Nanobody variants against the ribosomal silencing factor RsfS

A tryptophan on a beta strand is the landmark of this site on RsfS from Succinivibrionaceae, with aliphatic side chains beside it and acidic residues around them. Nothing here was measured: all structures and effects on binding are predictions.

Target: MTNQAIIENITSAIEDIKGRDISVIDVRETSDVADYYMICTGTSTRHTTAIAEKVSESLHRSGIRTYGIEGEKSGDWVLLDAGSVILHVMIPQARDDYQLEKLYTA

Starting nanobody: EVQLVESGGGLVQAGGSLGLSCSASGLIFPIVFMGWYRQAPGKQREFVARIGESGGAYYADTVKGRFTISRDNAKNTVYLQMNSLKPEDTAVYYCSSTDILRLDYWGQGTLVTVSS

Predicted starting complex, target first:
């Protein structure tokens, strides 16, 4: 499955469940972990968890494997591992505190 | 401070098996992947496997079905069981830890040599 197809599926699923402020970061030159990081904002810890679950379901329906969801118990920062693409779903406070975009896009 | 210590490397014949382990200390962030990378002489470091706290594992295509990553969260230890080893698996294997801030931590590496 191509990175573009994964990113498009994730973007659409986030939008369908009203996730906000989607960033897509090419990290192929700056990270050994994945090809792309995606970041979006959920309005609450329940919303962040719901976004990750909705995206996981959408990827699965499209035949795209996922490899785990981390951080669901807290919900402040939920991570979905889609292999070459990693999605970070954060409440506004966590997104402001950690500023992941700055770490990868210098 | 974060420290990663690998063990288990050595010389093994093709078709054989070898288990690696890596103990982590000083982890301070809420989401931490643990994983393995490898680098053969004259080649770029390449991804082997990673595992999250939930136990979801992701493997490079070149090792699927032969390698198994596992994790003991209570001990902050990650394991790599390598079966059906081939000469092309010869490399220095590095343990890694990636937290949610993308602070990649690396061990010193352990050499695995697979003889034909």
């Amino acid at each position: 499955m191509t990175n573009q197809a994964i990113i498009e599926n994730i973007t659409s699923a986030i939008e369908d469940i009203k996730g906000r402020d989607i960033s897509v970061i090419d990290v192929r030159e700056t990270s050994d972990v994945a090809d792309y990081y995606m970041i979006c904002t959920g309005t609450s810890t329940r919303h962040t968890t719901a976004i990750a679950e909705k995206v996981s379901e959408s990827l699965h329906r499209s035949g795209i494997r996922t490899y785990g969801i981390e951080g669901e118990k807290s919900g402040d920062w939920v991570l979905l591992d889609a292999g070459s693409v990693i999605l970070h779903v954060m409440i506004p406070q966590a997104r402001d505190d950690y500023q992941l975009e700055k770490l990868y896009t210098a | 401070e974060v420290q990663l210590v690998e063990s288990g490397g050595g010389l093994v014949q093709a078709g054989g098996s070898l288990g690696l382990s890596c103990s982590a200390s000083g982890l301070i962030f809420p989401i931490v992947f643990m994983g393995w990378y490898r680098q053969a002489p004259g080649k770029q470091r390449e991804f082997v496997a990673r595992i999250g706290e939930s136990g979801g594992a992701y493997y490079a295509d070149t090792v699927k079905g032969r390698f198994t990553i596992s994790r003991d969260n209570a001990k902050n230890t990650v394991y790599l069981q390598m079966n059906s080893l081939k000469p092309e698996d010869t490399a220095v294997y590095y343990c890694s830890s990636t937290d949610i801030l993308r602070l990649d931590y690396w061990g010193q590496g352990t050499l695995v040599t697979v003889s034909s």

Residues are numbered sequentially along each chain, without an antibody scheme. Each variant was built on the working design, the best one up to that point.

The first change was Y58I in CDR2, where the binder's tyrosine lay against target Tyr67 and Gly83. The predicted consequence for complex formation was a large loss. The variant could not be placed reliably, perhaps because isoleucine lacks the ring's reach and flat face.

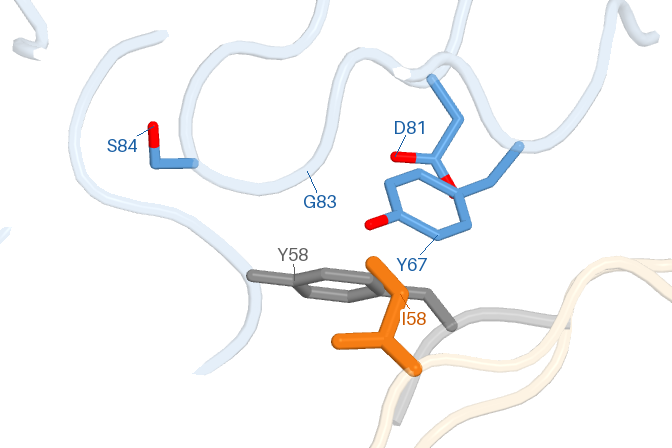
Y58I near target Tyr67 and Gly83, with the old side chain gray, the new one orange and target residues blue. Each close-up shows one of several predicted models, with close polar atoms joined by dashes; the description keeps to bonds found in a majority of the models.

S54N replaced a CDR2 serine that hydrogen-bonded to target Glu70 through both backbone and side chain. It greatly weakened the modelled association, and no dependable complex emerged. Asparagine can donate hydrogen bonds, but probably not with serine's geometry.

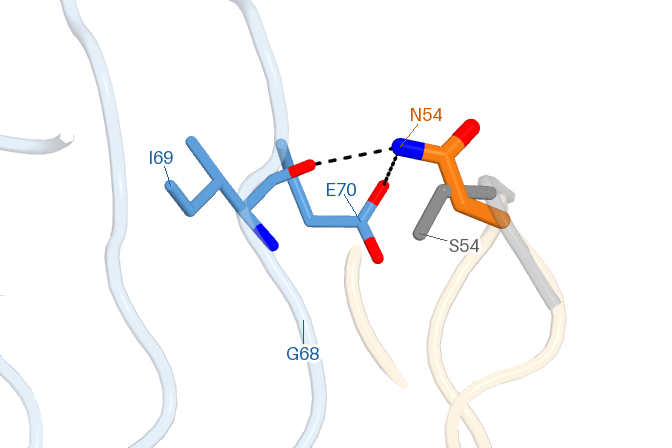
S54N beside target Ile69 and Glu70.

S54G removed that Glu70-binding side chain altogether. It seemed to strongly disfavor the predicted complex, whose arrangement became uncertain. Making room was not enough, which suggested that the hydroxyl mattered, although added flexibility could also have hurt.

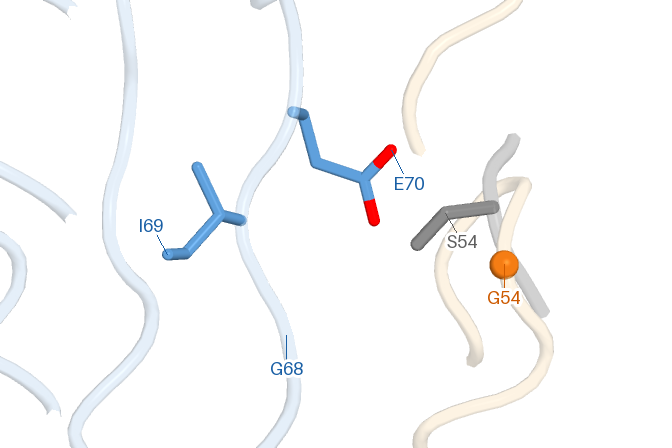
S54G beside target Gly68, Ile69 and Glu70.

F33M+R102V changed a CDR1 phenylalanine resting on target Leu79 and Ile86, and a CDR3 arginine touching target Thr30 and Tyr104. The computed result was a large loss, with no trustworthy placement. Both side chains shrank, but neither change could be blamed individually.

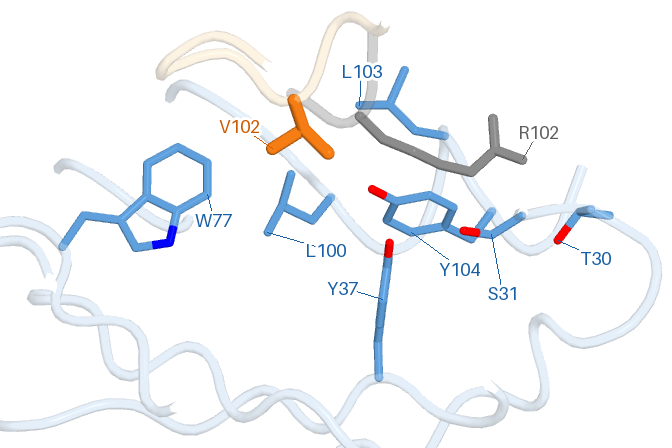
R102V, laid onto the earlier design's pose, near target Thr30 and Tyr104.

R50K altered a CDR2 arginine that formed a salt bridge with target Asp81, hydrogen-bonded to the backbone of Val33 and Gly83, and touched Val33. The predicted association was much weaker, and the binder found no settled position. Lysine kept the charge but presumably could not bridge these partners as the forked guanidinium group had.

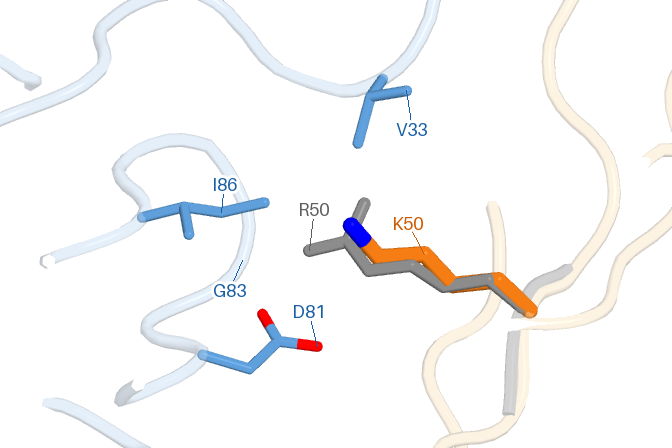
R50K, laid onto the earlier design's pose, near target Val33, Asp81 and Gly83.

S54V put a branched, nonpolar side chain in place of the serine bonded to target Glu70. It appeared to strongly disfavor the modelled complex, which was again poorly defined. The three substitutions together pointed to a need for a small hydroxyl-bearing residue.

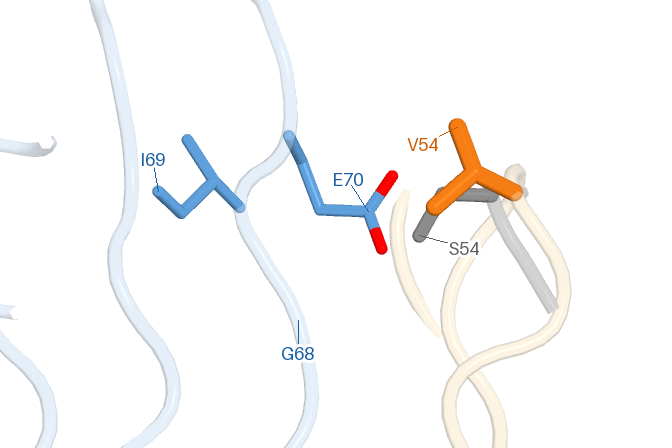
S54V, laid onto the earlier design's pose, beside target Glu70.

Y58F+I100V took the hydroxyl from the tyrosine against target Tyr67 and Gly83, and shortened a CDR3 isoleucine touching target Trp77. The pair brought a large predicted loss and no reliable structure. Either trim, or both, could have been responsible.

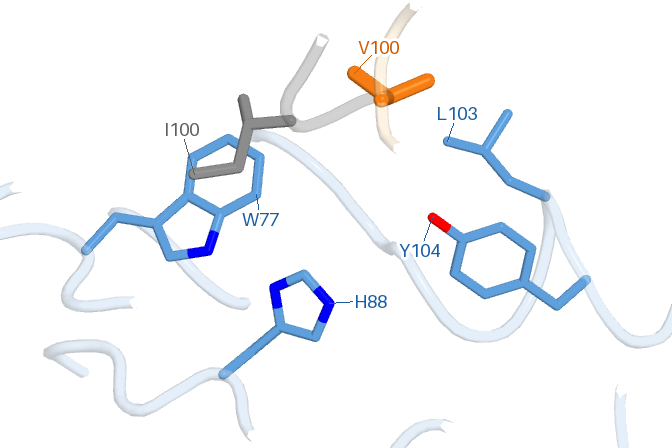
I100V near target Trp77 and Leu103.

R102M changed only the arginine that touched target Thr30 and Tyr104. Relative to the working design, it strengthened the predicted association. Methionine settled against target Tyr37, His88 and Tyr104, with a backbone hydrogen bond to Tyr104. Elsewhere, binder Ile31 left target Trp77 and Leu79, binder Val32 met Leu79, and binder Glu53 drew near the like-charged Glu70. A flexible, uncharged side chain probably suited this ring-lined hollow better. R102M was carried forward.

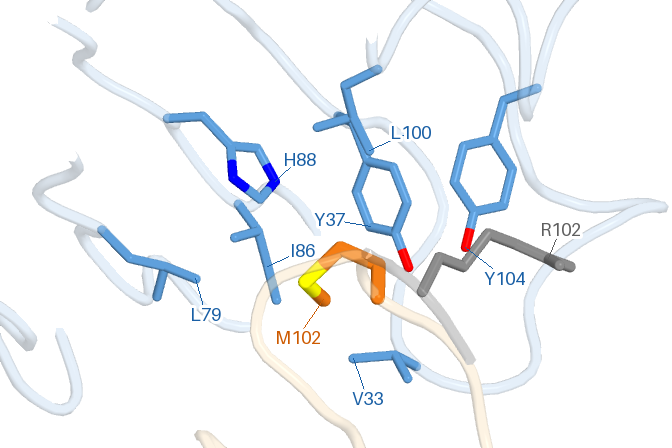
R102M among target Tyr37, His88 and Tyr104.

R50M+M102I replaced both the arginine bonded to target Asp81, Val33 and Gly83 and the methionine in the hollow. The pair seemed to strongly disfavor the computed complex and left its geometry unresolved. Losing arginine's polar bonds was a plausible cause, given R50K, but the isoleucine was not tested alone.

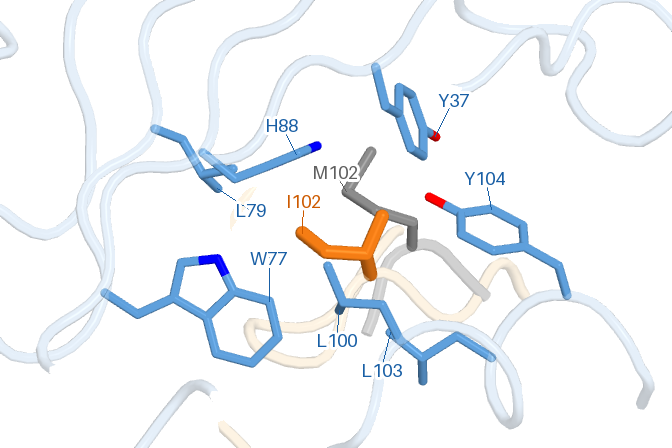
M102I near target Tyr37, His88 and Tyr104.

A57M+I100R changed a CDR2 alanine that only grazed target Tyr67 and the isoleucine against target Trp77. The predicted consequence was a large gain. Met57 still made only glancing contact, whereas Arg100 lay along Trp77 and hydrogen-bonded to its backbone; binder Thr98 lost touch with target Val33. The added bond offered a likely explanation, though this variant could not apportion credit. Both changes were kept.

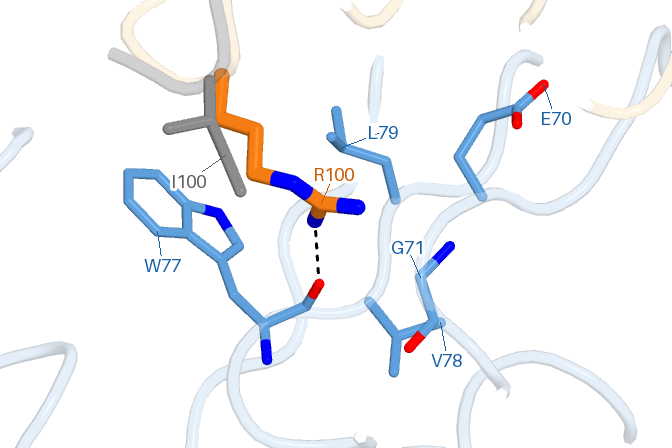
I100R near target Glu70, Trp77 and Leu79.

M102F put a ring in place of the methionine among target Tyr37, His88 and Tyr104. It weakened the modelled association. Phenylalanine reached target Leu79 and Ile86 and retained only the backbone bond at Tyr104, while binder Arg100 and Leu101 stopped packing against Trp77, and Leu101 also left target Leu103. The rigid ring may have displaced its CDR3 neighbors.

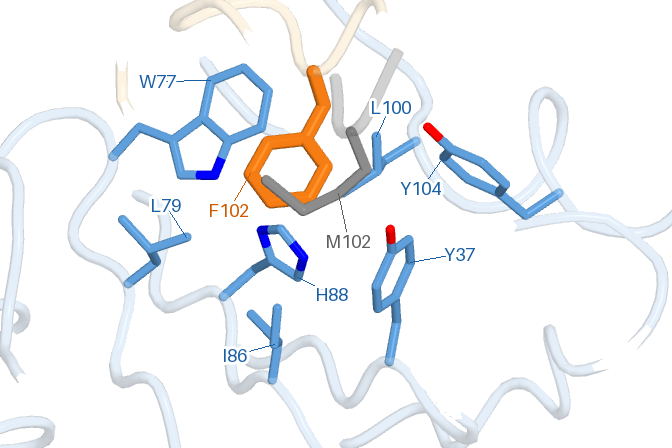
M102F among target Tyr37, Leu79, Ile86 and His88.

Y58D made an acid of the tyrosine against target Tyr67 and Gly83. It appeared to strongly disfavor the predicted complex. Aspartate still touched Tyr67 but not Gly83. At target Asp32, binder Tyr37 lost its packing and binder Asp104 gained a hydrogen bond to the backbone. Lost ring surface, and perhaps a negative charge near target Asp81, could explain the result.

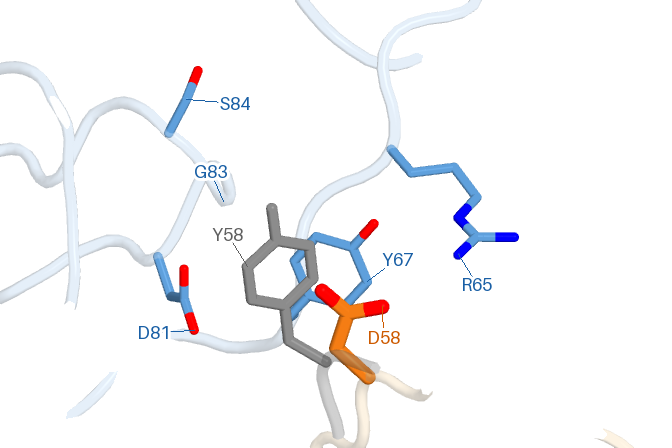
Y58D near target Tyr67, Asp81 and Gly83.

M102L offered the hollow at target Tyr37, His88 and Tyr104 a branched side chain instead of methionine. It made essentially no difference to predicted complex formation. Leucine touched Tyr37, Ile86 and His88 but lost Tyr104, so its similar size and nonpolar character apparently sufficed. Methionine stayed.

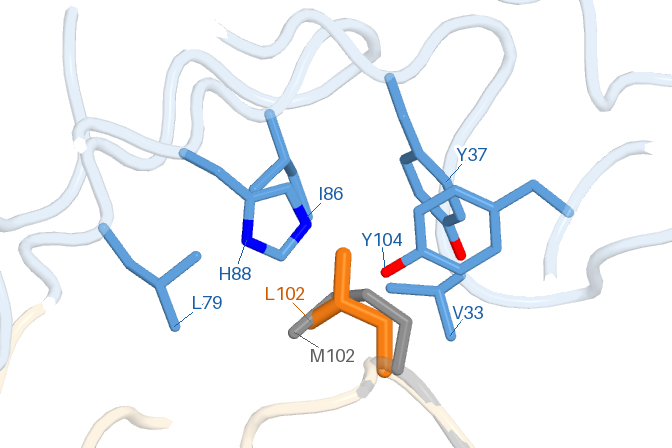
M102L among target Tyr37, Ile86 and His88.

R100I+M102L combined that replacement of the methionine with reversal of the arginine bonded to target Trp77. It greatly weakened the computed association. Ile100 touched Trp77 without the hydrogen bond, Leu102 met Tyr37 and His88 and bonded to Tyr104, and binder Leu101 lost target Leu103. Because M102L alone had been neutral, the loss pointed to position 100, and Met57 did not make up for it.

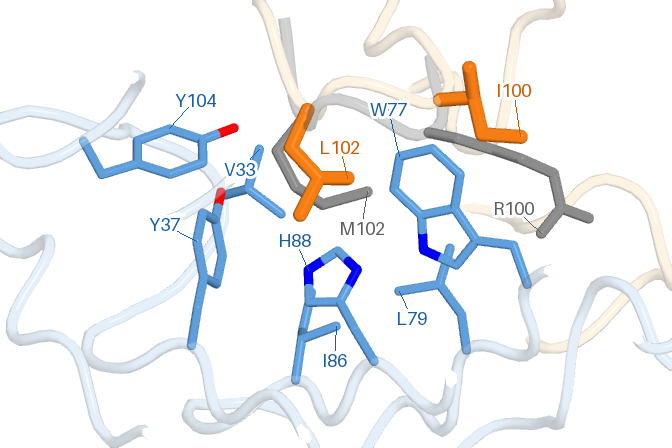
R100I+M102L near target Tyr37, Trp77 and His88.

R100K exchanged the arginine on target Trp77 for the other long, basic residue. It seemed to leave the predicted complex about as favorable as before. Lysine preserved both the packing and the bond to the Trp77 backbone, suggesting that a long chain with a positive, hydrogen-bonding tip was enough here. Arginine was retained.

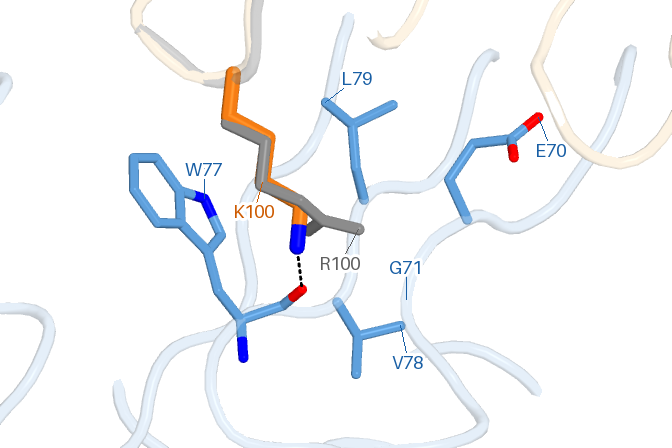
R100K near target Glu70 and Trp77.

D104Q replaced a CDR3 aspartate that sat close to the like-charged target Asp32. The modelled consequence was a gain. Glutamine rested against target Val33, and binder Met102 added contact with Ile86. Relief of charge repulsion was the likely reason, and the change was kept.

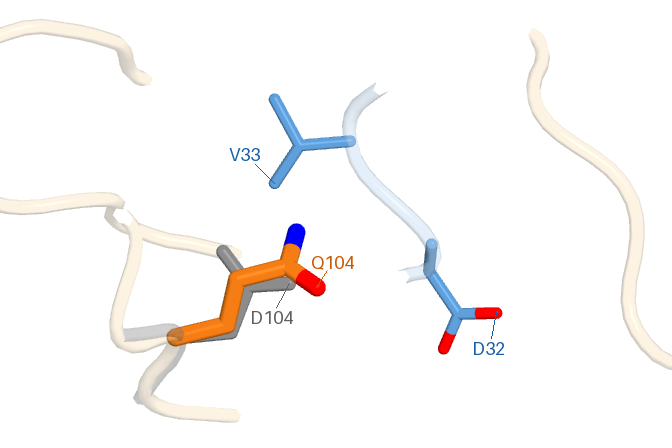
D104Q beside target Asp32 and Val33.

The best design overall carried A57M+I100R+R102M+D104Q. It was predicted to bind far better than the start, with a confidently modelled interface.

Final nanobody: EVQLVESGGGLVQAGGSLGLSCSASGLIFPIVFMGWYRQAPGKQREFVARIGESGGMYYADTVKGRFTISRDNAKNTVYLQMNSLKPEDTAVYYCSSTDRLMLQYWGQGTLVTVSS

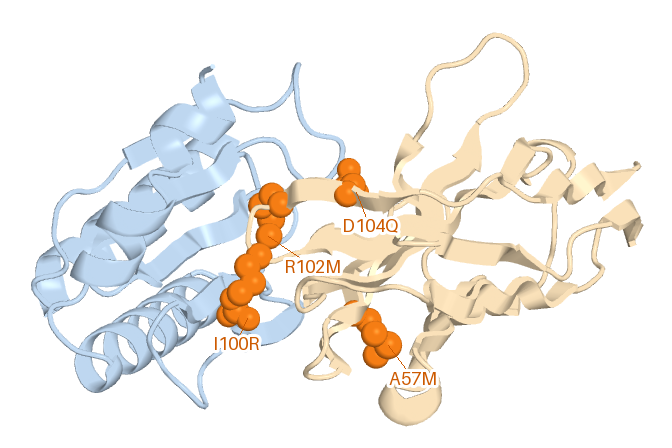
The final complex, with the target pale blue, the binder pale orange and the side chains that differ from the start as orange spheres.

In CDR3, the predictions favored arginine or lysine at binder position 100, lying along target Trp77 and bonding to its backbone. They favored methionine or leucine at 102, against target Tyr37, Ile86 and His88, and neutral glutamine at 104, near target Asp32. In CDR2 they favored keeping Arg50 for target Asp81 and the nearby backbone, Ser54 for Glu70, and Tyr58 for Tyr67 and Gly83.

Other binder residues supported the modelled interface without being tested singly: Val32, Phe33 and Leu101 covered nonpolar surface, and framework Tyr37 and Arg45 held target Asp32. Met57 had no demonstrated role. The predictions argued against lysine at 50, asparagine, glycine or valine at 54, isoleucine or aspartate at 58, isoleucine at 100, arginine or phenylalanine at 102, and an acid at 104.